The binder covers a largely helical surface of a TPR repeat-containing protein from Oscillatoriales, a mix of hydrophobic and charged side chains with a short loop at one edge.

Target sequence: MLSSRRSQKKKVASKTDPISHYRHLLQASPNNPDLHQELGQLLHSQGQTQLAIAHYQKAIDLQPGPVHLWFYRNLGEAMVTDEHSRRP

Starting binder, an 83-residue miniprotein: SELLRELVDKAGDILIEVLESLPPEEIRRSLRELRRKFRRELRKFAPKIPPSMSREEFEEMVESIVDKYMRVIDIYLEAMAKQ

In silico complex, binder last:
Amino acid sequence: MLSSRRSQKKKVASKTDPISHYRHLLQASPNNPDLHQELGQLLHSQGQTQLAIAHYQKAIDLQPGPVHLWFYRNLGEAMVTDEHSRRP
Amino acid sequence: SELLRELVDKAGDILIEVLESLPPEEIRRSLRELRRKFRRELRKFAPKIPPSMSREEFEEMVESIVDKYMRVIDIYLEAMAKQ
């Protein structure tokens, strides 16, 4: 029973399929900050926090202005999660 | 952990409040005060320290979160300086 919450995310393989989808979109639009942000959120939700941080930083770097403050909030959450999940 | 999630949620709320309410130049002049604000607000969660966690472990967790969010503020200020 306790595994159903995490198993449902893993059993819904579309979470890993959506990462491939965003990678395809990024091949066509590599400088789209929204795509990097969304890919970062998916990577973070799957525990790949270092990759998520890289994409969040890229989204910030690519933004034409500072209008999306949630990019910075998401970055902070990923950095803390990465610090507390980097155990072998 | 639920305490870690609550602390991160609170730190995120403070971050957004700061970035929305202060211009970059004021933020840059207030970094020490902002660090103290994060620390003060997160320490209010002390009554929720679980029995399995020492006070020292809680303080280390708070300082780690504060360091990360101050780093995020630095990233924001760098981005604003490029505009």

The site runs from target Gln57 to His84, and the binder meets it mainly with helices 1 and 3. All structures and changes in binding here come from computation, not experiment. Each variant mutates the template, the best design so far, and is compared with it.

## Variant 1

What does Arg32→Pro/Asp74→Glu do to the starting binder?

Result: The pair is predicted to be tolerated, and the template stays. Neither position, in helices 2 and 3 respectively, touches the target consistently before or after. Proline often disrupts helices, but no net cost shows here.

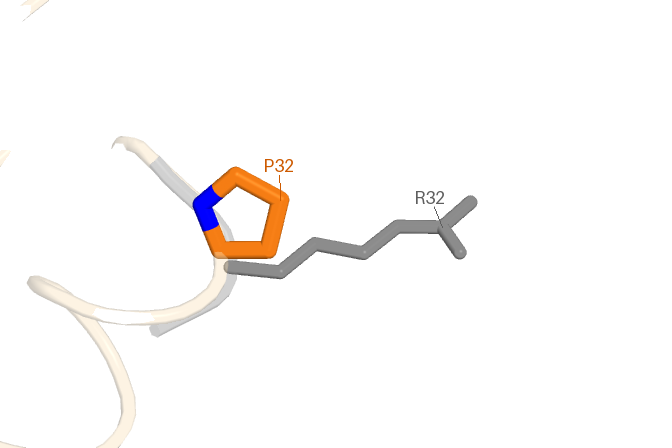
Arg32→Pro, with the old side chain gray and the new orange; target residues, blue in close-ups, are too distant to appear. The close-ups each come from a single predicted structure, whose polar contacts are dashed; the text follows the consensus of the predictions, so the two can differ.

## Variant 2

How does Ile65→Leu/Ile75→Leu fare in helix 3?

Result: It is predicted to diminish binding and is dropped. Position 65 still meets target Val80, but position 75 trades firm contact with target Ile60 and Leu75 for glancing ones. Binder Tyr69 also loses its hydrogen bond to the target's Glu77 backbone. The mutations are isomer swaps, so shape probably matters.

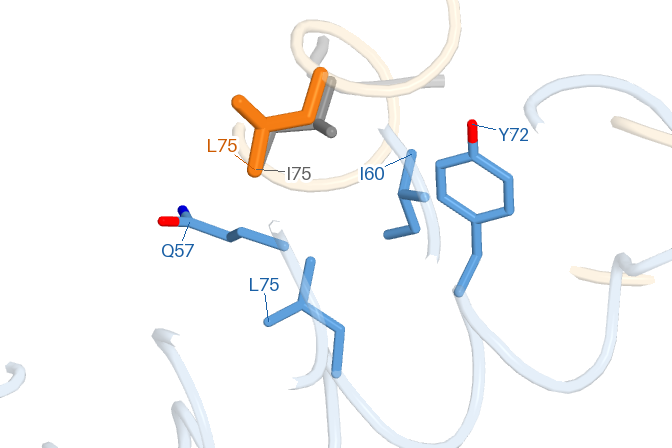
Ile75→Leu beside target Gln57, Ile60, Tyr72 and Leu75.

## Variant 3

What follows from Gly12→Tyr/Gln83→Met?

Result: A large predicted loss, with no reliable docking; the template stands. Binder Gly12 in helix 1 had hydrogen-bonded through its backbone to target Arg73, while the terminal Gln83 lay against target Gly65. A tyrosine ring may not fit so close to the target, though neither mutation is tested alone.

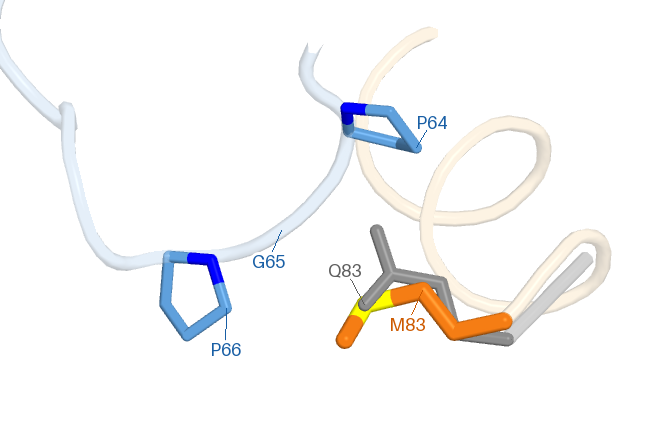
Gln83→Met near target Pro64, Gly65 and Pro66.

## Variant 4

How does the binder respond to Ile16→Phe/Met80→Gln?

Result: Predicted binding is essentially unchanged, and neither mutation is kept. In helix 1, Phe16 retains target Leu69 and exchanges Arg73 for Trp70. Gln80 touches target Pro66 as methionine did, and binder Gln83 gains a hydrogen bond to the target's Pro64 backbone. New contacts need not bring a net benefit.

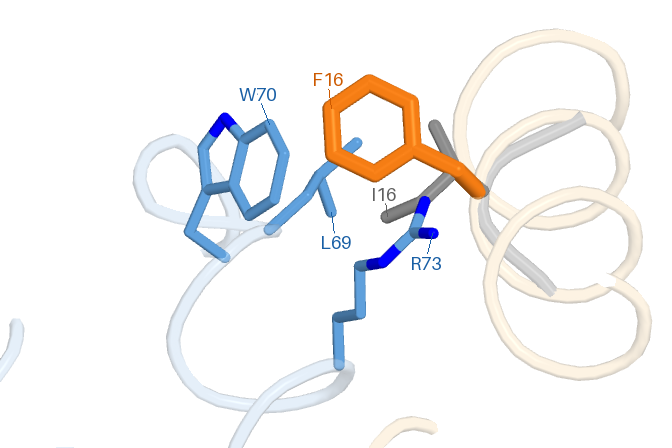
Ile16→Phe with target Leu69, Trp70 and Arg73.

## Variant 5

What is the effect of Asp9→Arg/Lys68→Ile?

Result: This is predicted to be advantageous and becomes the template. Arg9 keeps the backbone hydrogen bond to target Arg73 while removing a negative charge close to target Glu77. Ile68 gives up lysine's salt bridge to target Glu83 but still rests against that residue, Met79 and Val80. Elsewhere, binder Ser64 gains a hydrogen bond to target His84, and binder Val72 loses target Leu75. Reduced repulsion, a better hydrophobic match or both could be responsible.

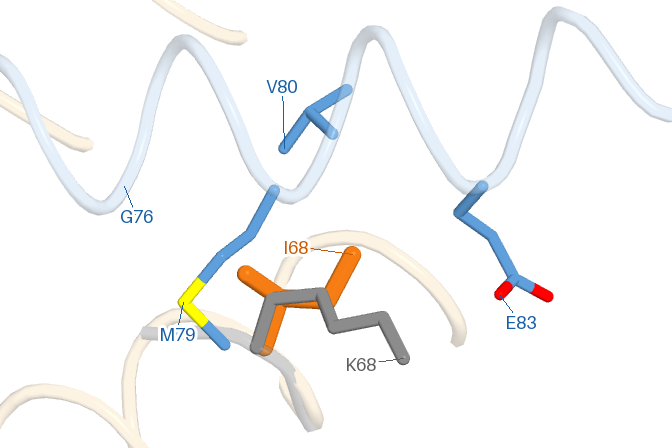
Lys68→Ile facing target Gly76, Met79, Val80 and Glu83.

## Variant 6

What happens with Val72→Thr/Tyr76→Gln?

Result: The pair is computed to be strongly unfavorable and is discarded, with no trustworthy placement on the target. Both original helix 3 side chains lay against target Tyr72. Their polar replacements probably offer its ring too little hydrophobic surface.

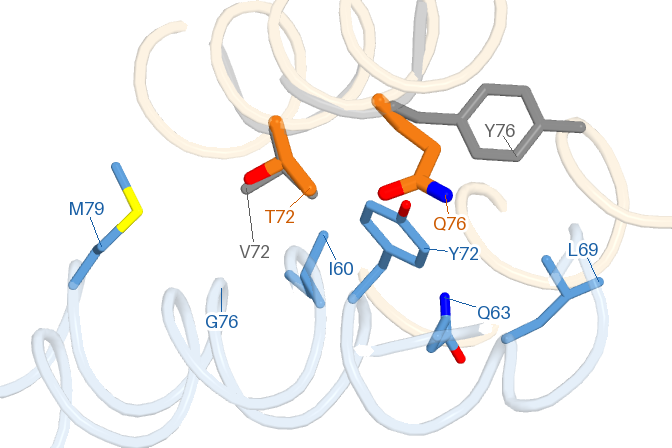
Val72→Thr/Tyr76→Gln laid onto the template's pose, with target Ile60, Gln63, Leu69, Tyr72, Gly76 and Met79.

## Variant 7

Where does Ile68→Ala/Ile75→Leu lead?

Result: Predicted binding is greatly diminished, so the template holds. Ala68 only grazes target Met79 and Val80, and the binder's Leu75 again makes only light contacts. Binder Val72 regains target Leu75, but Ser64 loses its bond to target His84. The loss exceeds that of variant 2, which shares Ile75→Leu, hinting that position 68 needs bulk.

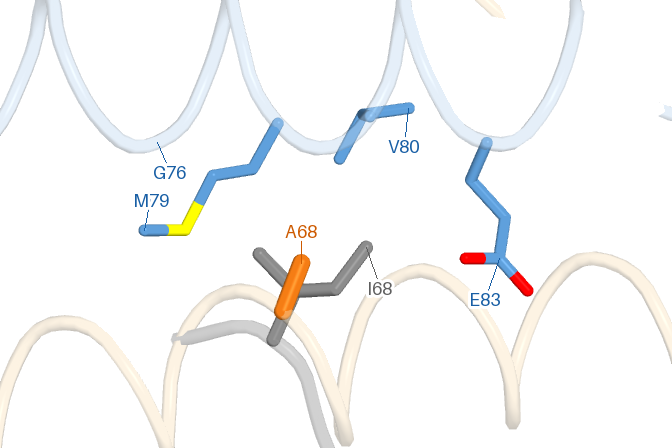
Ile68→Ala opposite target Gly76, Met79, Val80 and Glu83.

## Variant 8

What comes of Leu4→Thr/Tyr76→Thr?

Result: It is predicted to be severely damaging and is rejected; the complex cannot be modelled with confidence. Binder Leu4 had touched target His84, and Tyr76 target Tyr72. Both replacements of Tyr76 coincide with an uncertain pose, suggesting that its ring matters, although each has a companion mutation.

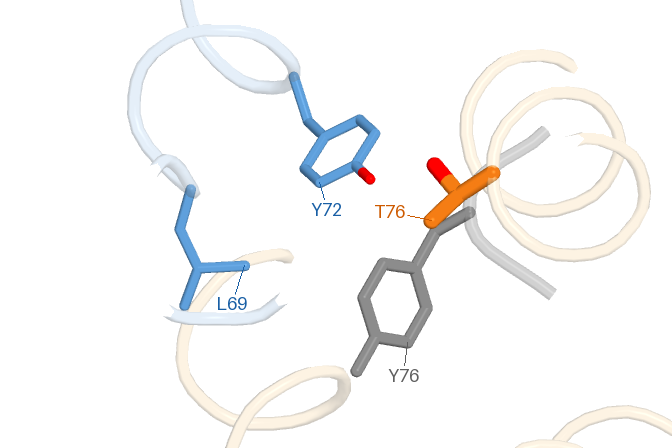
Tyr76→Thr near target Leu69 and Tyr72.

## Variant 9

How does Leu4→His/Tyr69→Pro compare with the template?

Result: The predicted loss is large, and the variant is set aside. His4 still reaches target His84, but Pro69 loses tyrosine's contact with target Gly76 and its hydrogen bond to the Glu77 backbone. The binder shifts, separating its Val8, Ser64 and Ile65 from target Glu77, His84 and Val80, respectively. Proline plausibly distorts helix 3 as well as removing the ring.

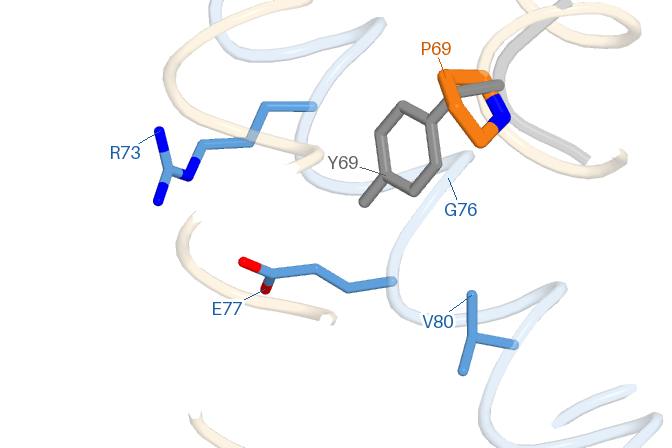
Tyr69→Pro with target Arg73, Gly76, Glu77 and Val80.

## Variant 10

What does Ile75→Val/Ala79→Leu change?

Result: It is computed to be unfavorable and is not adopted. Leu79 settles against target Ile60, which alanine only brushed, and binder Val72 regains target Leu75. The shorter Val75, however, loses target Leu75 and merely skims its neighbors. That may outweigh the additions, or leucine may suit position 79 poorly.

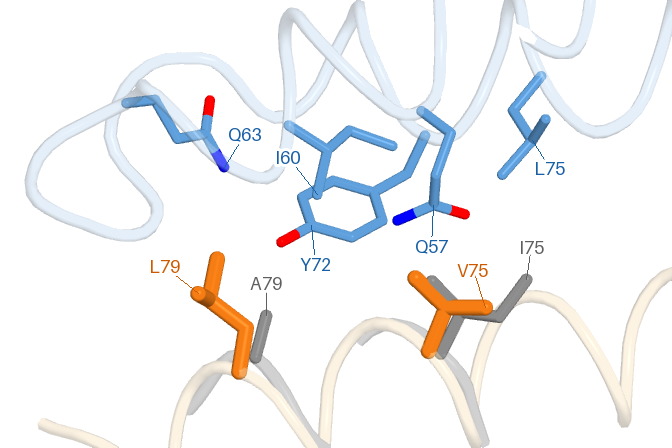
Ile75→Val/Ala79→Leu among target Gln57, Ile60, Gln63, Tyr72 and Leu75.

## Variant 11

How does Asp13→Met/Ile68→Met perform?

Result: A predicted loss leaves the template in place. Met13 forfeits the salt bridge to target Arg73 and finds no lasting partner. Met68 keeps isoleucine's neighbors, but binder Ser64 loses its bond to target His84. New contacts from binder Leu15 to target Arg73 and Tyr69 to target Val80 do not compensate. The missing charge pair is a likely contributor.

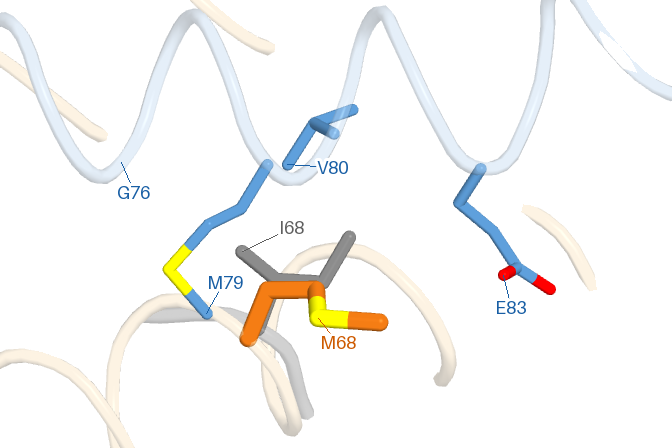
Ile68→Met beside target Gly76, Met79, Val80 and Glu83.

## Variant 12

What do the adjacent mutations Ala79→Gln/Met80→Ala do?

Result: They are predicted to boost binding, and both enter the template. Near the end of helix 3, Gln79 reaches target Ile60 and Val67 and hydrogen-bonds to the Ile60 backbone. Ala80 lets go of target Pro66, while binder Tyr69 picks up target Val80. Glutamine's combination of reach and a polar tip is the likelier explanation, though it is not isolated.

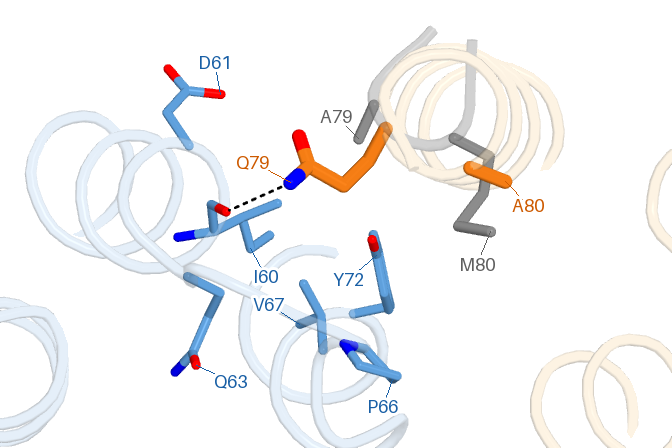
Ala79→Gln/Met80→Ala with target Ile60, Asp61, Gln63, Pro66, Val67 and Tyr72.

## Variant 13

What is the outcome of Leu4→Phe/Gln83→Phe?

Result: The pair is predicted to be damaging and is not retained. At opposite ends of the binder, Phe4 adds target Val80 to its His84 contact, and Phe83 adds target Pro64 to Gly65. However, binder Met61 and Ser64 both lose target His84, perhaps because the ring at position 4 crowds that region.

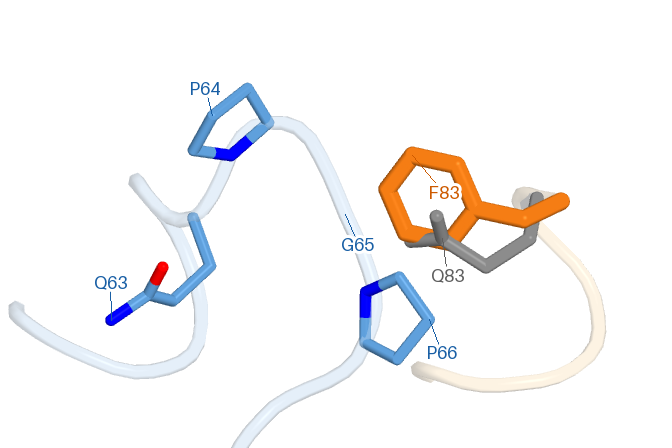
Gln83→Phe along target Gln63, Pro64, Gly65 and Pro66.

## Variant 14

What difference does Gly12→Ala/Arg71→Lys make?

Result: It is computed to be about neutral, so the template is unchanged. Ala12 leans on target Arg73 in place of glycine's hydrogen bond, and binder Arg9 and Ile16 lose their links to that arginine. Lys71 preserves the contact with target Met79. Position 12 apparently has room for a methyl group.

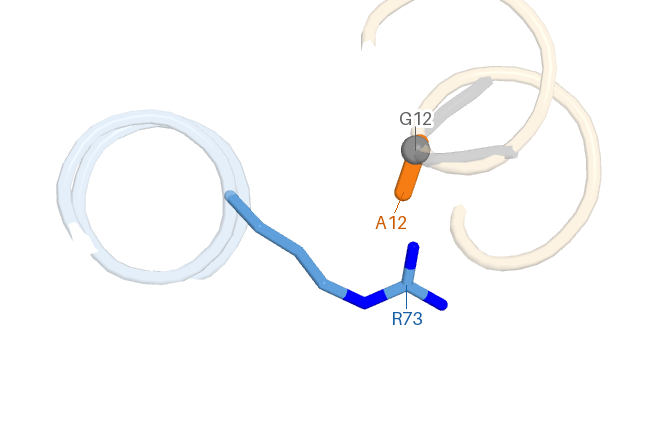
Gly12→Ala next to target Arg73.

## Variant 15

What does Glu6→Ala/Val18→Thr do in helix 1?

Result: Predicted binding diminishes, and the variant is dropped. Neither position holds a stable contact with the target in either design, so the interface offers no explanation. An effect on the binder's own fold is possible.

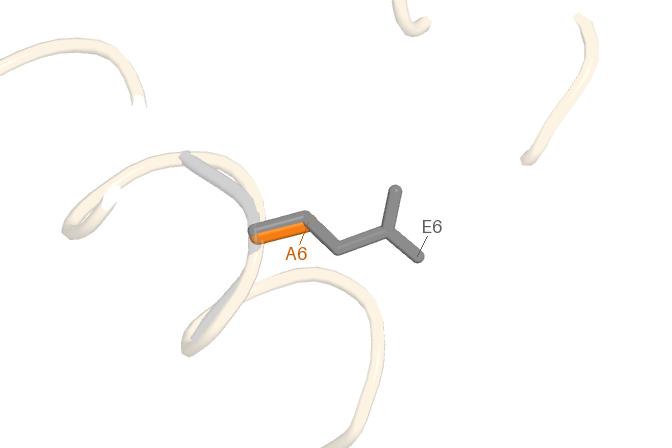
Glu6→Ala, with no target residue near enough to draw.

## Variant 16

How does Tyr69→Gln/Gln79→Leu turn out?

Result: It is computed to be highly unfavorable, and the template remains. Gln69 only brushes target Gly76 and Val80, which tyrosine covered. Leu79 touches target Ile60 but loses Val67 and cannot form the side-chain hydrogen bond. Binder Gly12 also loses its bond to target Arg73. Either mutation, or both, could account for the decline.

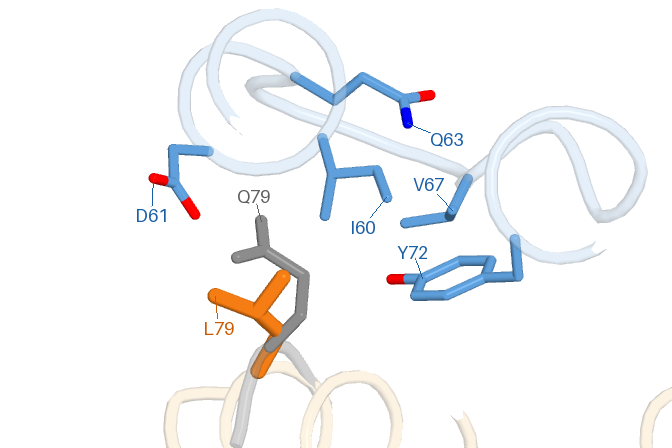
Gln79→Leu near target Ile60, Asp61, Gln63, Val67 and Tyr72.

## The final design

The best design is variant 12, carrying Asp9→Arg/Lys68→Ile/Ala79→Gln/Met80→Ala. It shows a large predicted gain over the start, and its interface is modelled with confidence.

Final sequence: SELLRELVRKAGDILIEVLESLPPEEIRRSLRELRRKFRRELRKFAPKIPPSMSREEFEEMVESIVDIYMRVIDIYLEQAAKQ

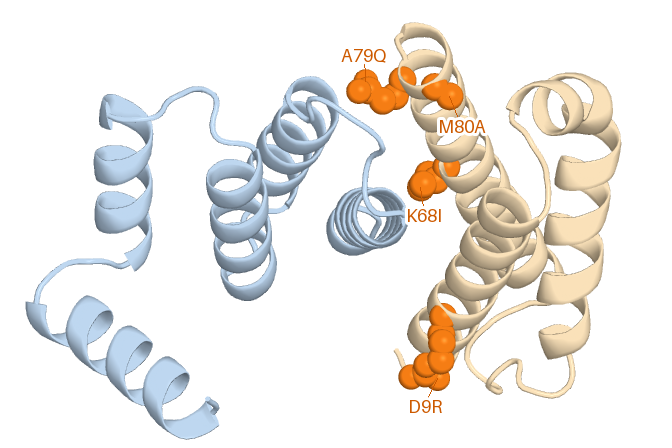
The final complex, with the target pale blue, the binder pale orange and the mutated side chains as orange spheres.

## What this target wants

Because mutations come in pairs, preferences at single positions are inferences. The predictions favor hydrophobic cover along binder helix 3: Ile68 against target Met79 and Val80, Tyr69 over target Gly76 and Val80, and Val72 and Tyr76 against target Tyr72. Isoleucine is preferred at binder position 75, although its contacts fade in the final model. On helix 1, Leu15, Ile16 and Leu19 cover target Leu69 and Tyr72, and Leu4 meets target His84.

The favored polar residues have specific roles. Binder Asp13 pairs with target Arg73, Gln79 bonds to the target's Ile60 backbone, Ser64 bonds to target His84, and Arg9 avoids placing an acid beside target Glu77. Binder position 12 appears to need a small residue, glycine or alanine.

The predictions argue against replacing either interface tyrosine with a smaller polar residue, putting proline at position 69, shrinking position 68, or adding bulk that may disturb the contacts around target His84.